Interviewer: What is the target, and where is its site?

Designer: It is an NAD-dependent epimerase/dehydratase family protein from Actinomycetes, possibly just one domain. The site combines a largely hydrophobic helical face, neighbouring strands, a second helix and loops. All structures here are modelled, so every effect on binding is a prediction rather than a measurement.

Interviewer: The target sequence is MMDVLVIGGSRYFGKHVIEQLLAAGVRVTVVNRGSAAAPAGTTHLVADRDDEAALRAALGSRTFDAVLDQVCYTPRQADIAARVFDGRTGR

The starting binder, a nanobody numbered sequentially along its chain, is DVQLVESGGGLVQPGGSLRLSCAYSGSTSSIITIDWYRQAPGKERELVAGIFIFRPGSADSTNYADSVKGRFTISRDSAKNTVYLQMNSLKPEDTAVYYCNAKLLGRSGGGNYWGQGTQVTVSS

The two are predicted to dock like this:
């Protein structure tokens, strides 16, 4: 079973993507700011993706097969994600 | 990296039709969605339609903003690495720059790639 971390996208189109991943047999963990509930059948973590320390704390020792970042809009956000996920992917 | 090139924009009368193309290339095997966004002058960029393309053997799944349901159709020709947006019954409020976006699964947070956009103008 594939295990994917999804950053953001818990509303509308992003929720649809998560639901399609679940239907395809993917295990999904969702990280968002907590303003929206994560879709049913997911594991929900609450963190600000722009706060590297908070994101690390929420993830703990968890690892994943891959990451889907639905809310990466800036180079800084990409850099945070790259640093945080180093060593957490590729089981 | 993924490159996206939009085309097919132009000037059209209300009630008319246009078909936009988004050609994607590069490291395309990890793409899971291709979405169309639009941005009108002075407004925020908004999601218009999307297509989920996760695995061989899975049917593509589509979604639409309420403002375009029944008028716009997103489709994919995987042999040409191209996603289309068929826009029918166009209205002046559809005037915008249309961008395609690809989101990828990845080991370092995936990727999120944008085209440079194509202008659609609906006016008499």
């Amino acid at each position: 079973m594939m295990d994917v971390l999804v950053i953001g996208g818990s509303r509308y189109f992003g929720k649809h993507v998560i639901e399609q991943l679940l239907a395809a047999g993917v295990r999904v963990t969702v990280v968002n700011r907590g303003s929206a509930a994560a879709p049913a059948g997911t594991t929900h973590l609450v963190a600000d993706r722009d706060d590297e320390a908070a994101l690390r704390a929420a993830l703990g020792s968890r690892t994943f097969d891959a990451v889907l970042d639905q809310v990466c809009y800036t180079p800084r956000q990409a850099d945070i994600a790259a640093r945080v996920f180093d060593g957490r992917t590729g089981r | 990296d993924v490159q996206l090139v939009e085309s097919g924009g132009g000037l059209v009368q209300p009630g008319g039709s246009l078909r936009l193309s988004c050609a994607y290339s590069g490291s395309t095997s990890s793409i899971i969605t291709i979405d169309w966004y639009r941005q009108a002058p002075g407004k925020e960029r908004e999601l218009v339609a999307g297509i989920f393309i996760f695995r061989p053997g899975s049917a593509d799944s589509t979604n639409y903003a309420d403002s375009v349901k029944g008028r716009f159709t997103i489709s994919r020709d995987s042999a040409k690495n191209t996603v289309y947006l068929q826009m029918n019954s166009l209205k002046p409020e559809d005037t915008a720059v249309y961008y395609c976006n690809a989101k990828l699964l990845g080991r370092s947070g995936g990727g999120n790639y944008w085209g440079q956009g194509t202008q659609v103008t609906v006016s008499s």

How do they meet?

Designer: The binder's CDR2 and framework cover the target helix running through F13, V17 and L21. CDR1 touches target V17 and L68, while CDR3 follows the strand around V67 and reaches A82 and T89.

Interviewer: How does the first round, T33K/S108Q, alter the interaction?

Designer: It is predicted to be greatly diminished, with no reliable pose. T33 in CDR1 rests against target V17, and S108 in CDR3 against A82. Longer polar side chains may fit poorly beside these hydrophobic residues, but neither change can be singled out.

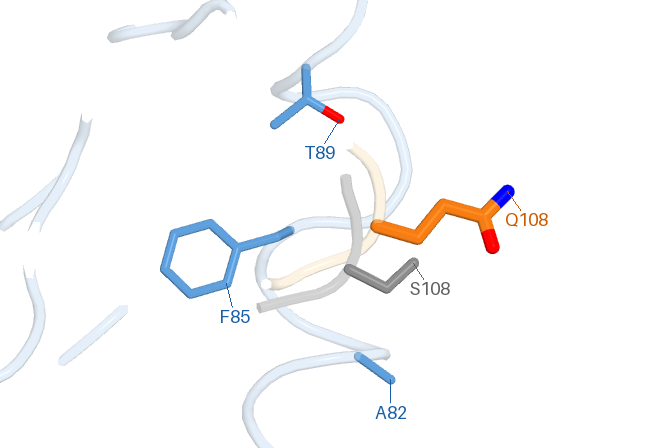
S108Q near target A82, F85 and T89, with the old side chain gray, the new orange and target residues blue. In every panel, a dashed line is a polar contact in that particular model; only those that persist from model to model count as bonds in the text.

Interviewer: Characterise the outcome of G106P in CDR3.

Designer: Severely impaired binding is predicted, and the model finds no convincing placement. G106 makes a backbone hydrogen bond with target V67. Proline lacks an amide hydrogen and restricts the backbone, either of which could disrupt that pairing.

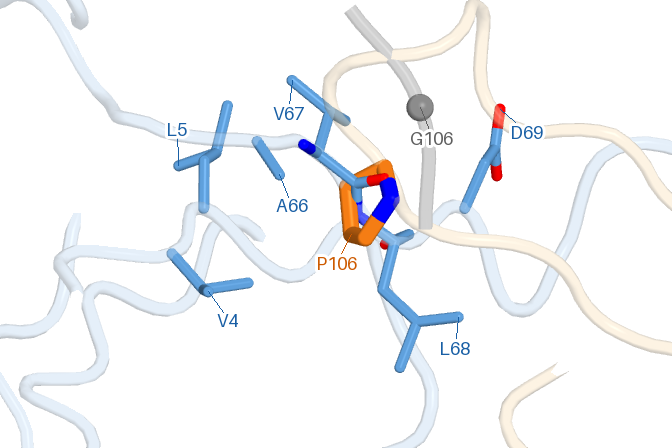
G106P laid onto the earlier pose, near target A66, V67 and L68.

Interviewer: Is R55G/G109V a stronger binder?

Designer: No, it is predicted to be weaker. In CDR3, V109 packs against target A81, which glycine only grazes. But CDR2 loses R55's hydrogen bond to the target's A24 backbone, and F54 leaves M2, A24 and V26. Those losses may outweigh the gain.

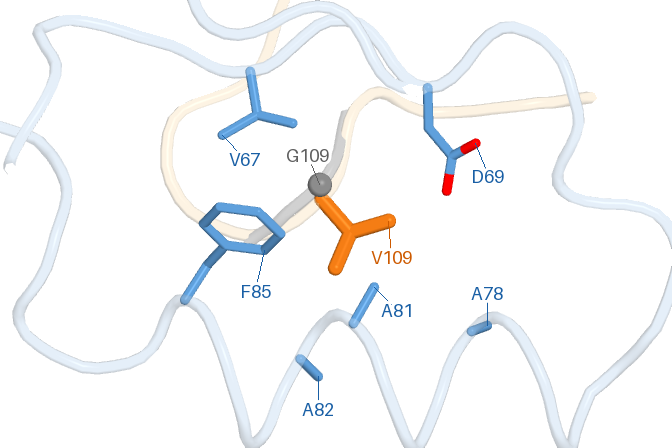
G109V near target V67, A81 and F85.

Interviewer: Tighter or looser after F52L in CDR2?

Designer: Tighter, by prediction, so it becomes the incumbent. Leucine keeps target V17 and Q20 but gives up L21, and F54 and R55 lose contacts too. Elsewhere, binder Y37 meets target Y73 and N112 bonds to the D69 backbone, so the benefit may come from a small repositioning.

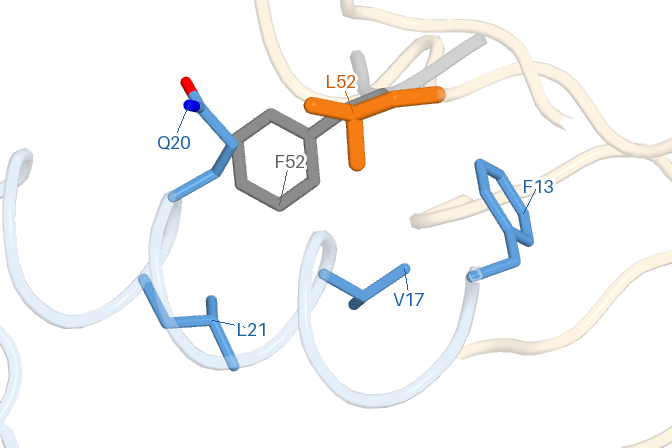
F52L beside target V17, Q20 and L21.

Interviewer: How would binding shift with I32V/L52F?

Designer: It is expected to strengthen, making this the incumbent. The restored phenylalanine regains target L21, and the smaller V32 in CDR1 still touches L68. Only I32V now separates this design from the start, so valine appears beneficial, though its unchanged contact doesn't explain why.

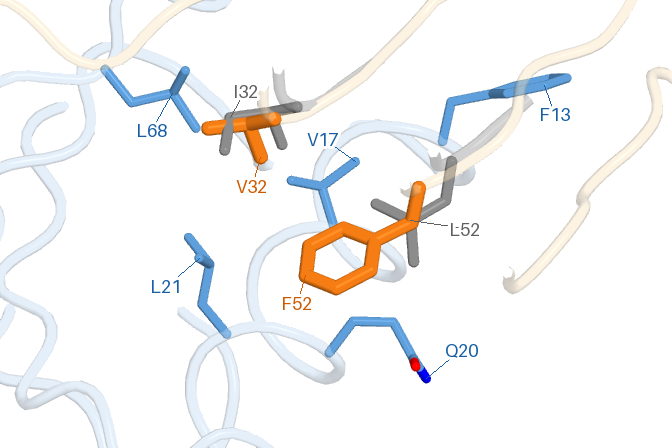
L52F and I32V with target V17, Q20, L21 and L68.

Interviewer: Should I have any concern about L105Q/G106P in CDR3?

Designer: Yes, binding is predicted to worsen sharply, without a dependable pose. L105 sits against target M2, V4 and A66, a greasy patch ill suited to glutamine. However, G106P alone already costs the pose, so glutamine's share is unknown.

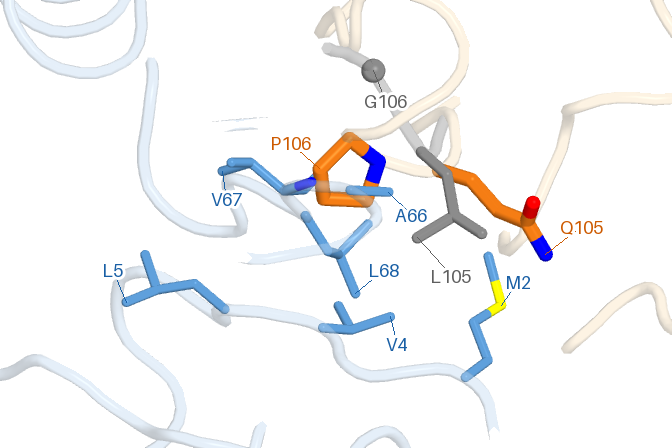
L105Q and G106P laid onto the earlier pose, near target M2, V4, A66 and V67.

Interviewer: What does F52V/N112S do to the interaction?

Designer: The prediction is a diminished one. Valine loses target L21, and the shorter serine in CDR3 drops N112's hydrogen bond to the C72 backbone. F52L also loses L21 yet improves the prediction, so that loss alone is a doubtful explanation.

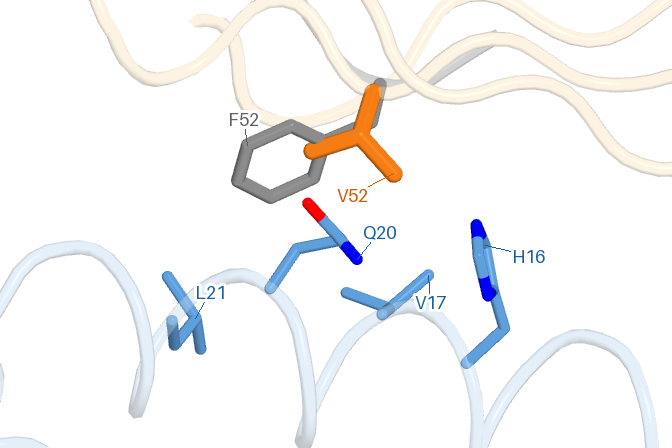
F52V beside target V17, Q20 and L21.

Interviewer: What is the outcome of S108T/G111S in CDR3?

Designer: Essentially unchanged binding is predicted, and the incumbent stays. T108 keeps the packing against target A82 and adds a backbone hydrogen bond to it, without evident benefit. Position 111 has no consistent target contact either way.

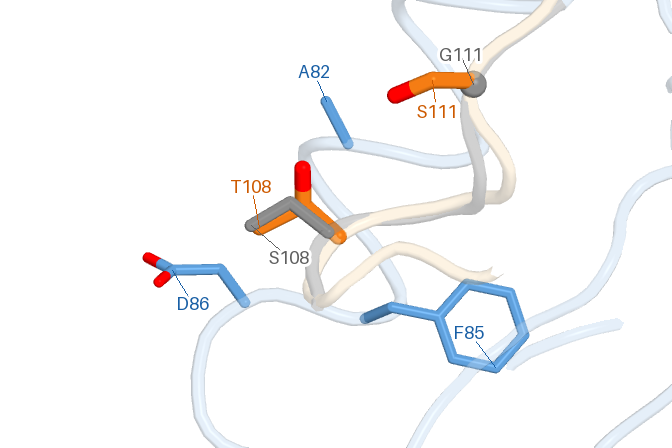
S108T and G111S, with target A82, F85 and D86.

Interviewer: Does G110P in CDR3 make a stronger binder?

Designer: No, the model favors the incumbent. Glycine only brushes target V67, while proline packs against V67, D69 and A81. Yet S108 loses target A82 and N112 its bond to C72, suggesting that a stiffer loop displaces its other contacts.

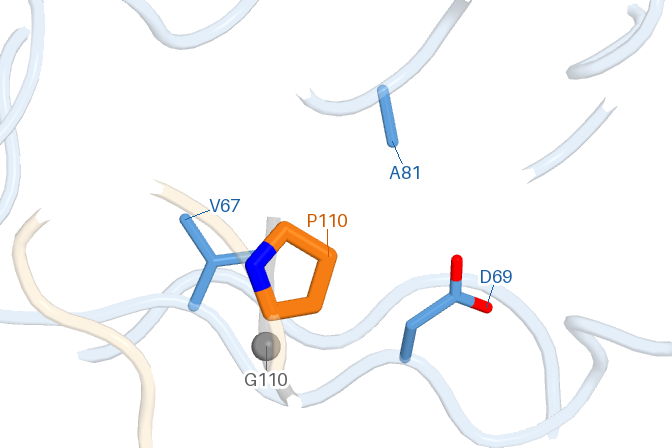
G110P against target V67, D69 and A81.

Interviewer: Tighter or looser with S108N/N112H?

Designer: Looser, in the prediction. H112 bonds to the backbones of target D69 and C72 and packs against Q70 and C72. Meanwhile, N108 only skims A82 and binder F54 loses A24. Gains at one end of CDR3 may cost fit elsewhere, though the two changes aren't separated.

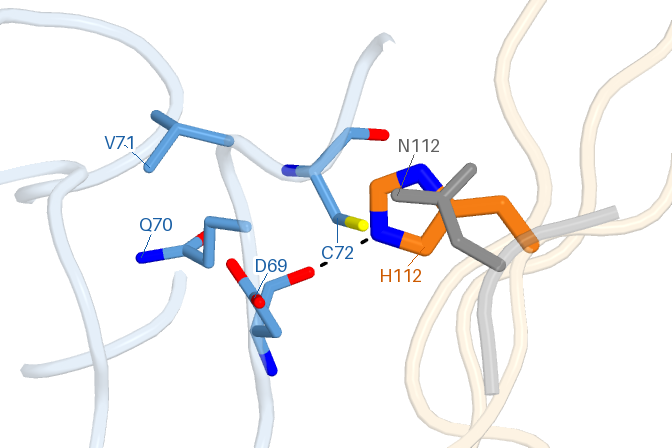
N112H beside target D69, Q70 and C72.

Interviewer: How would binding move with K103L in CDR3?

Designer: It is expected to weaken greatly. Leucine keeps lysine's contact with target Q70 and adds L68, but binder F54 loses A24 and V26, and S108 loses A82. A branched, uncharged side chain here may seat the whole binder differently.

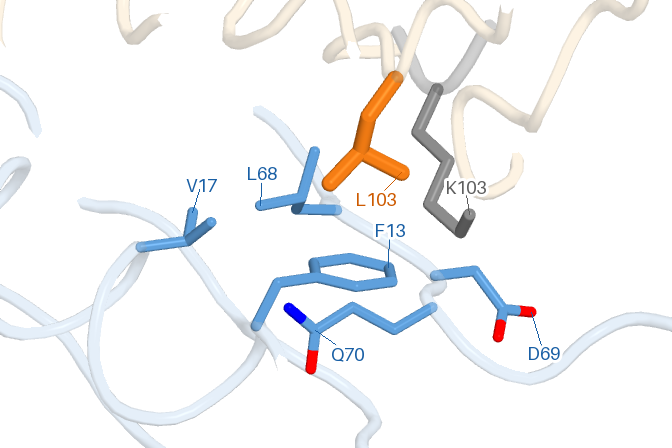
K103L near target L68, D69 and Q70.

Interviewer: Any reason to worry about K103L/G106S?

Designer: Yes, binding is predicted to worsen, though less than with K103L alone. L103 again touches target L68 and Q70, and S106 retains the V67 backbone bond. Framework N63 gains a hydrogen bond to target H16, which might soften the loss.

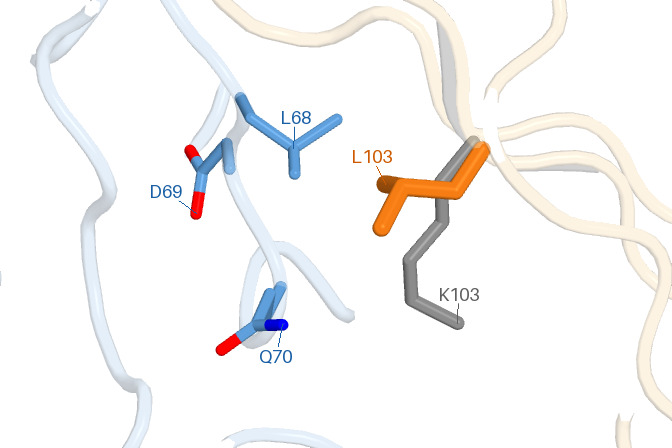
K103L with target L68, D69 and Q70.

Interviewer: How does F54Y in CDR2 alter the interaction?

Designer: It is predicted to leave it about the same, so the incumbent stands. Tyrosine keeps target L21 and A24 but not V26, and binder N112 loses its C72 bond. The shared aromatic ring probably preserves the packing that matters.

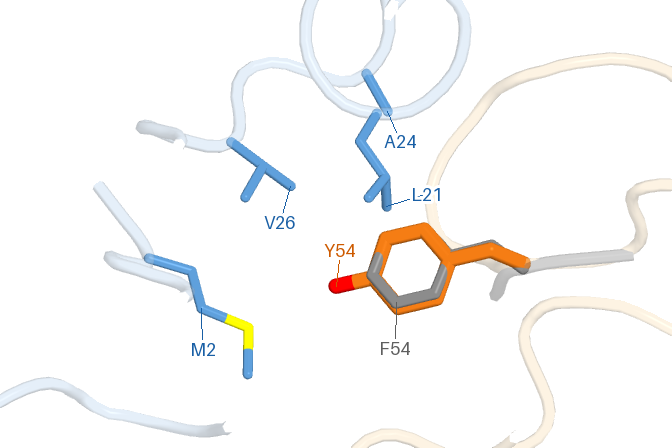
F54Y near target L21, A24 and V26.

Interviewer: Characterise the outcome of P56G/S108N.

Designer: Improved binding is predicted, and both changes enter the incumbent. N108 packs against target A82 and adds a backbone hydrogen bond, although binder F54 loses A24 and V26. Position 56 makes no lasting contact, but glycine may relax CDR2. Since T108 forms the same bond without benefit, asparagine can't simply take the credit.

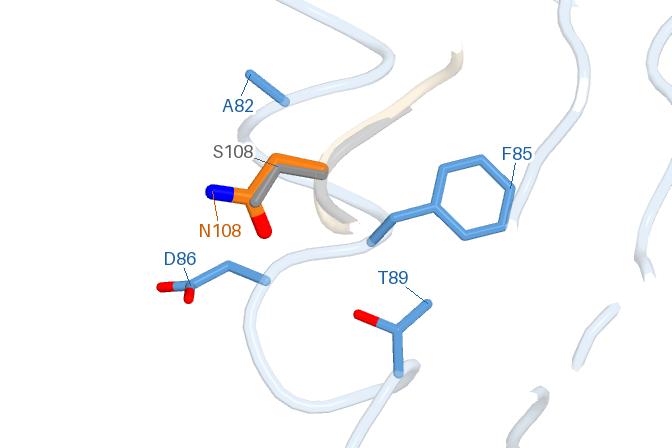
S108N near target A82, F85 and D86.

Interviewer: Is G106S/N108S stronger?

Designer: No, it is predicted to bind about as well, and the incumbent remains. Both serines keep their backbone bonds, to target V67 and A82 respectively, though position 108 loses its packing. Main-chain geometry seems to matter more here than these side chains.

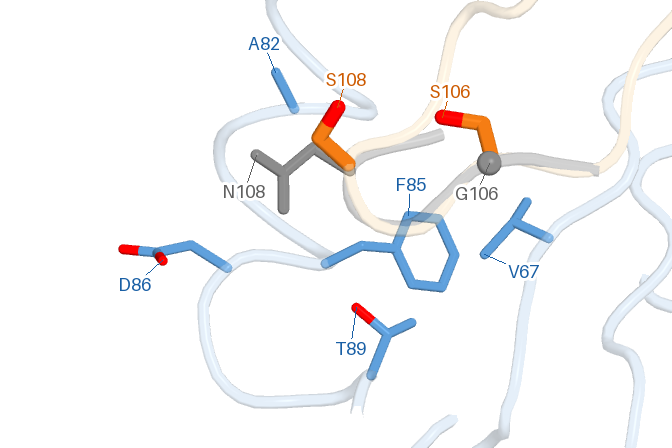
N108S and G106S with target V67, A82 and F85.

Interviewer: Tighter or looser after T33V/L105A?

Designer: Much looser, as modelled. V33 still contacts target V17, but alanine gives up leucine's packing against M2, V4 and A66. Binder R55 and N108 also lose hydrogen bonds, while G110 gains one to target V67. The emptied hydrophobic patch is the likelier cause, though it isn't tested alone.

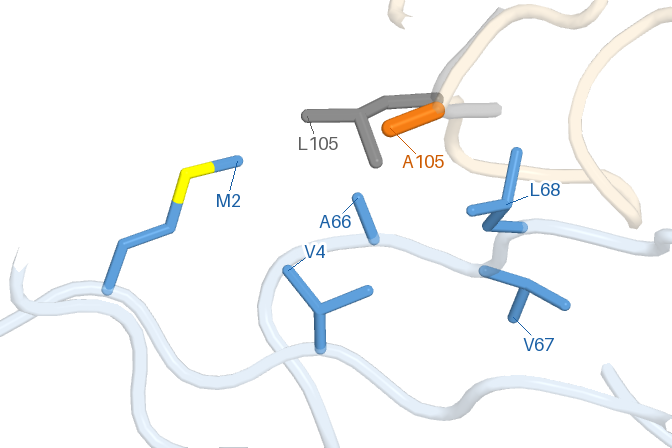
L105A near target M2, V4 and A66.

Interviewer: How would binding shift with G109M in CDR3?

Designer: It is expected to weaken substantially. Glycine lightly touches target V67, A81 and F85, and methionine makes only glancing contact with A78, A81 and A82. The contacts explain little, but the loop may need glycine's flexibility.

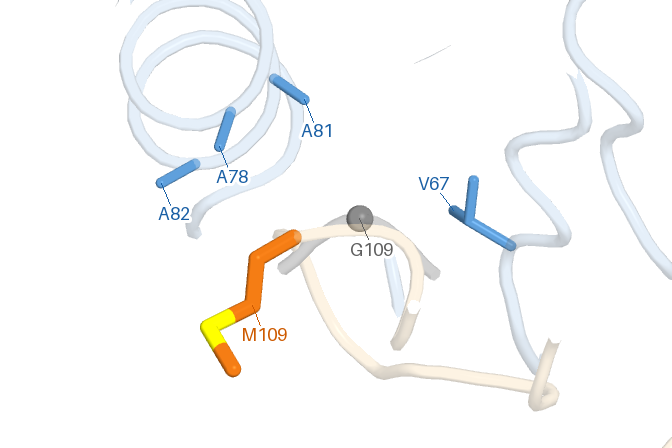
G109M near target A78, A81 and A82.

Interviewer: Need I be concerned about G109S?

Designer: Yes, predicted binding falls, though less steeply. Serine just grazes target V67 and A81, and neighbouring N108 loses its backbone bond to A82. Even a small side chain seems to disturb this stretch.

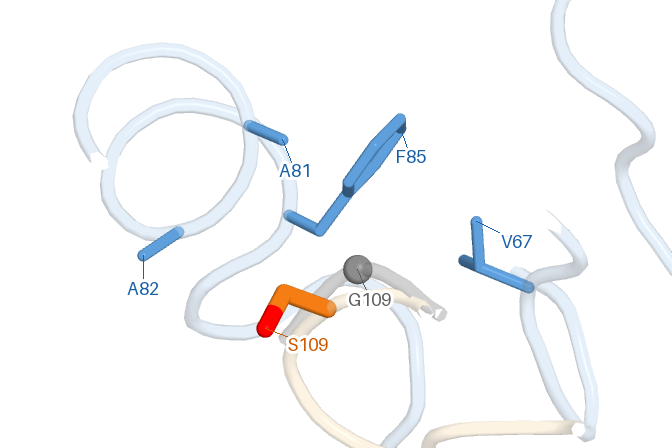
G109S near target V67, A81 and A82.

Interviewer: What does G110V do to the interaction?

Designer: It is predicted to be heavily diminished. Glycine lies lightly against target V67, L68 and D69, whereas valine finds no stable contact. Binder R55 loses its A24 bond and N63 leaves Y12. As with proline, restricting this backbone may unsettle other contacts.

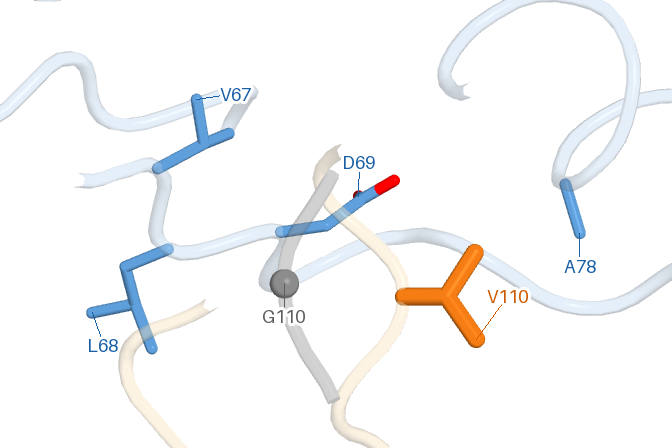
G110V near target V67, L68 and D69.

Interviewer: Which design comes out best overall?

Designer: The one carrying I32V/P56G/S108N, with a confidently modelled interface and far better predicted binding than the start. Its sequence is DVQLVESGGGLVQPGGSLRLSCAYSGSTSSIVTIDWYRQAPGKERELVAGIFIFRGGSADSTNYADSVKGRFTISRDSAKNTVYLQMNSLKPEDTAVYYCNAKLLGRNGGGNYWGQGTQVTVSS

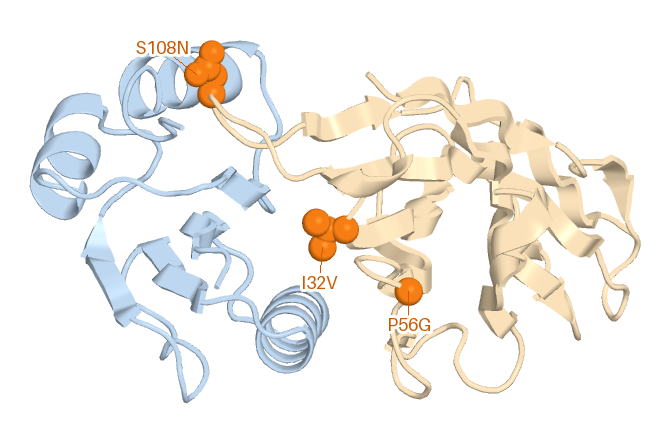
The final complex, target pale blue and binder pale orange, with side chains that differ from the start as orange spheres.

Interviewer: So what does this target want from a binder?

Designer: The predictions favor hydrophobic cover for the helix: binder F52 over target V17, Q20 and L21, though leucine also serves, and an aromatic at 54 against L21. They favor valine at 32 against target L68, and retaining L105 against M2, V4 and A66.

The favored polar features are lysine at 103 beside target Q70, R55 and N112 bonding to the backbones of A24 and C72, and R107 bonding with T89. Glycine or serine at 106 preserves the pairing with target V67, while a small polar residue at 108 suits A82, with glycine at 56 accompanying asparagine in the best design.

They argue against proline at 106, leucine at 103, replacing glycine at 109 or 110, and probably shrinking 105. Extra local contacts are a poor guide when the rest of the interface loosens.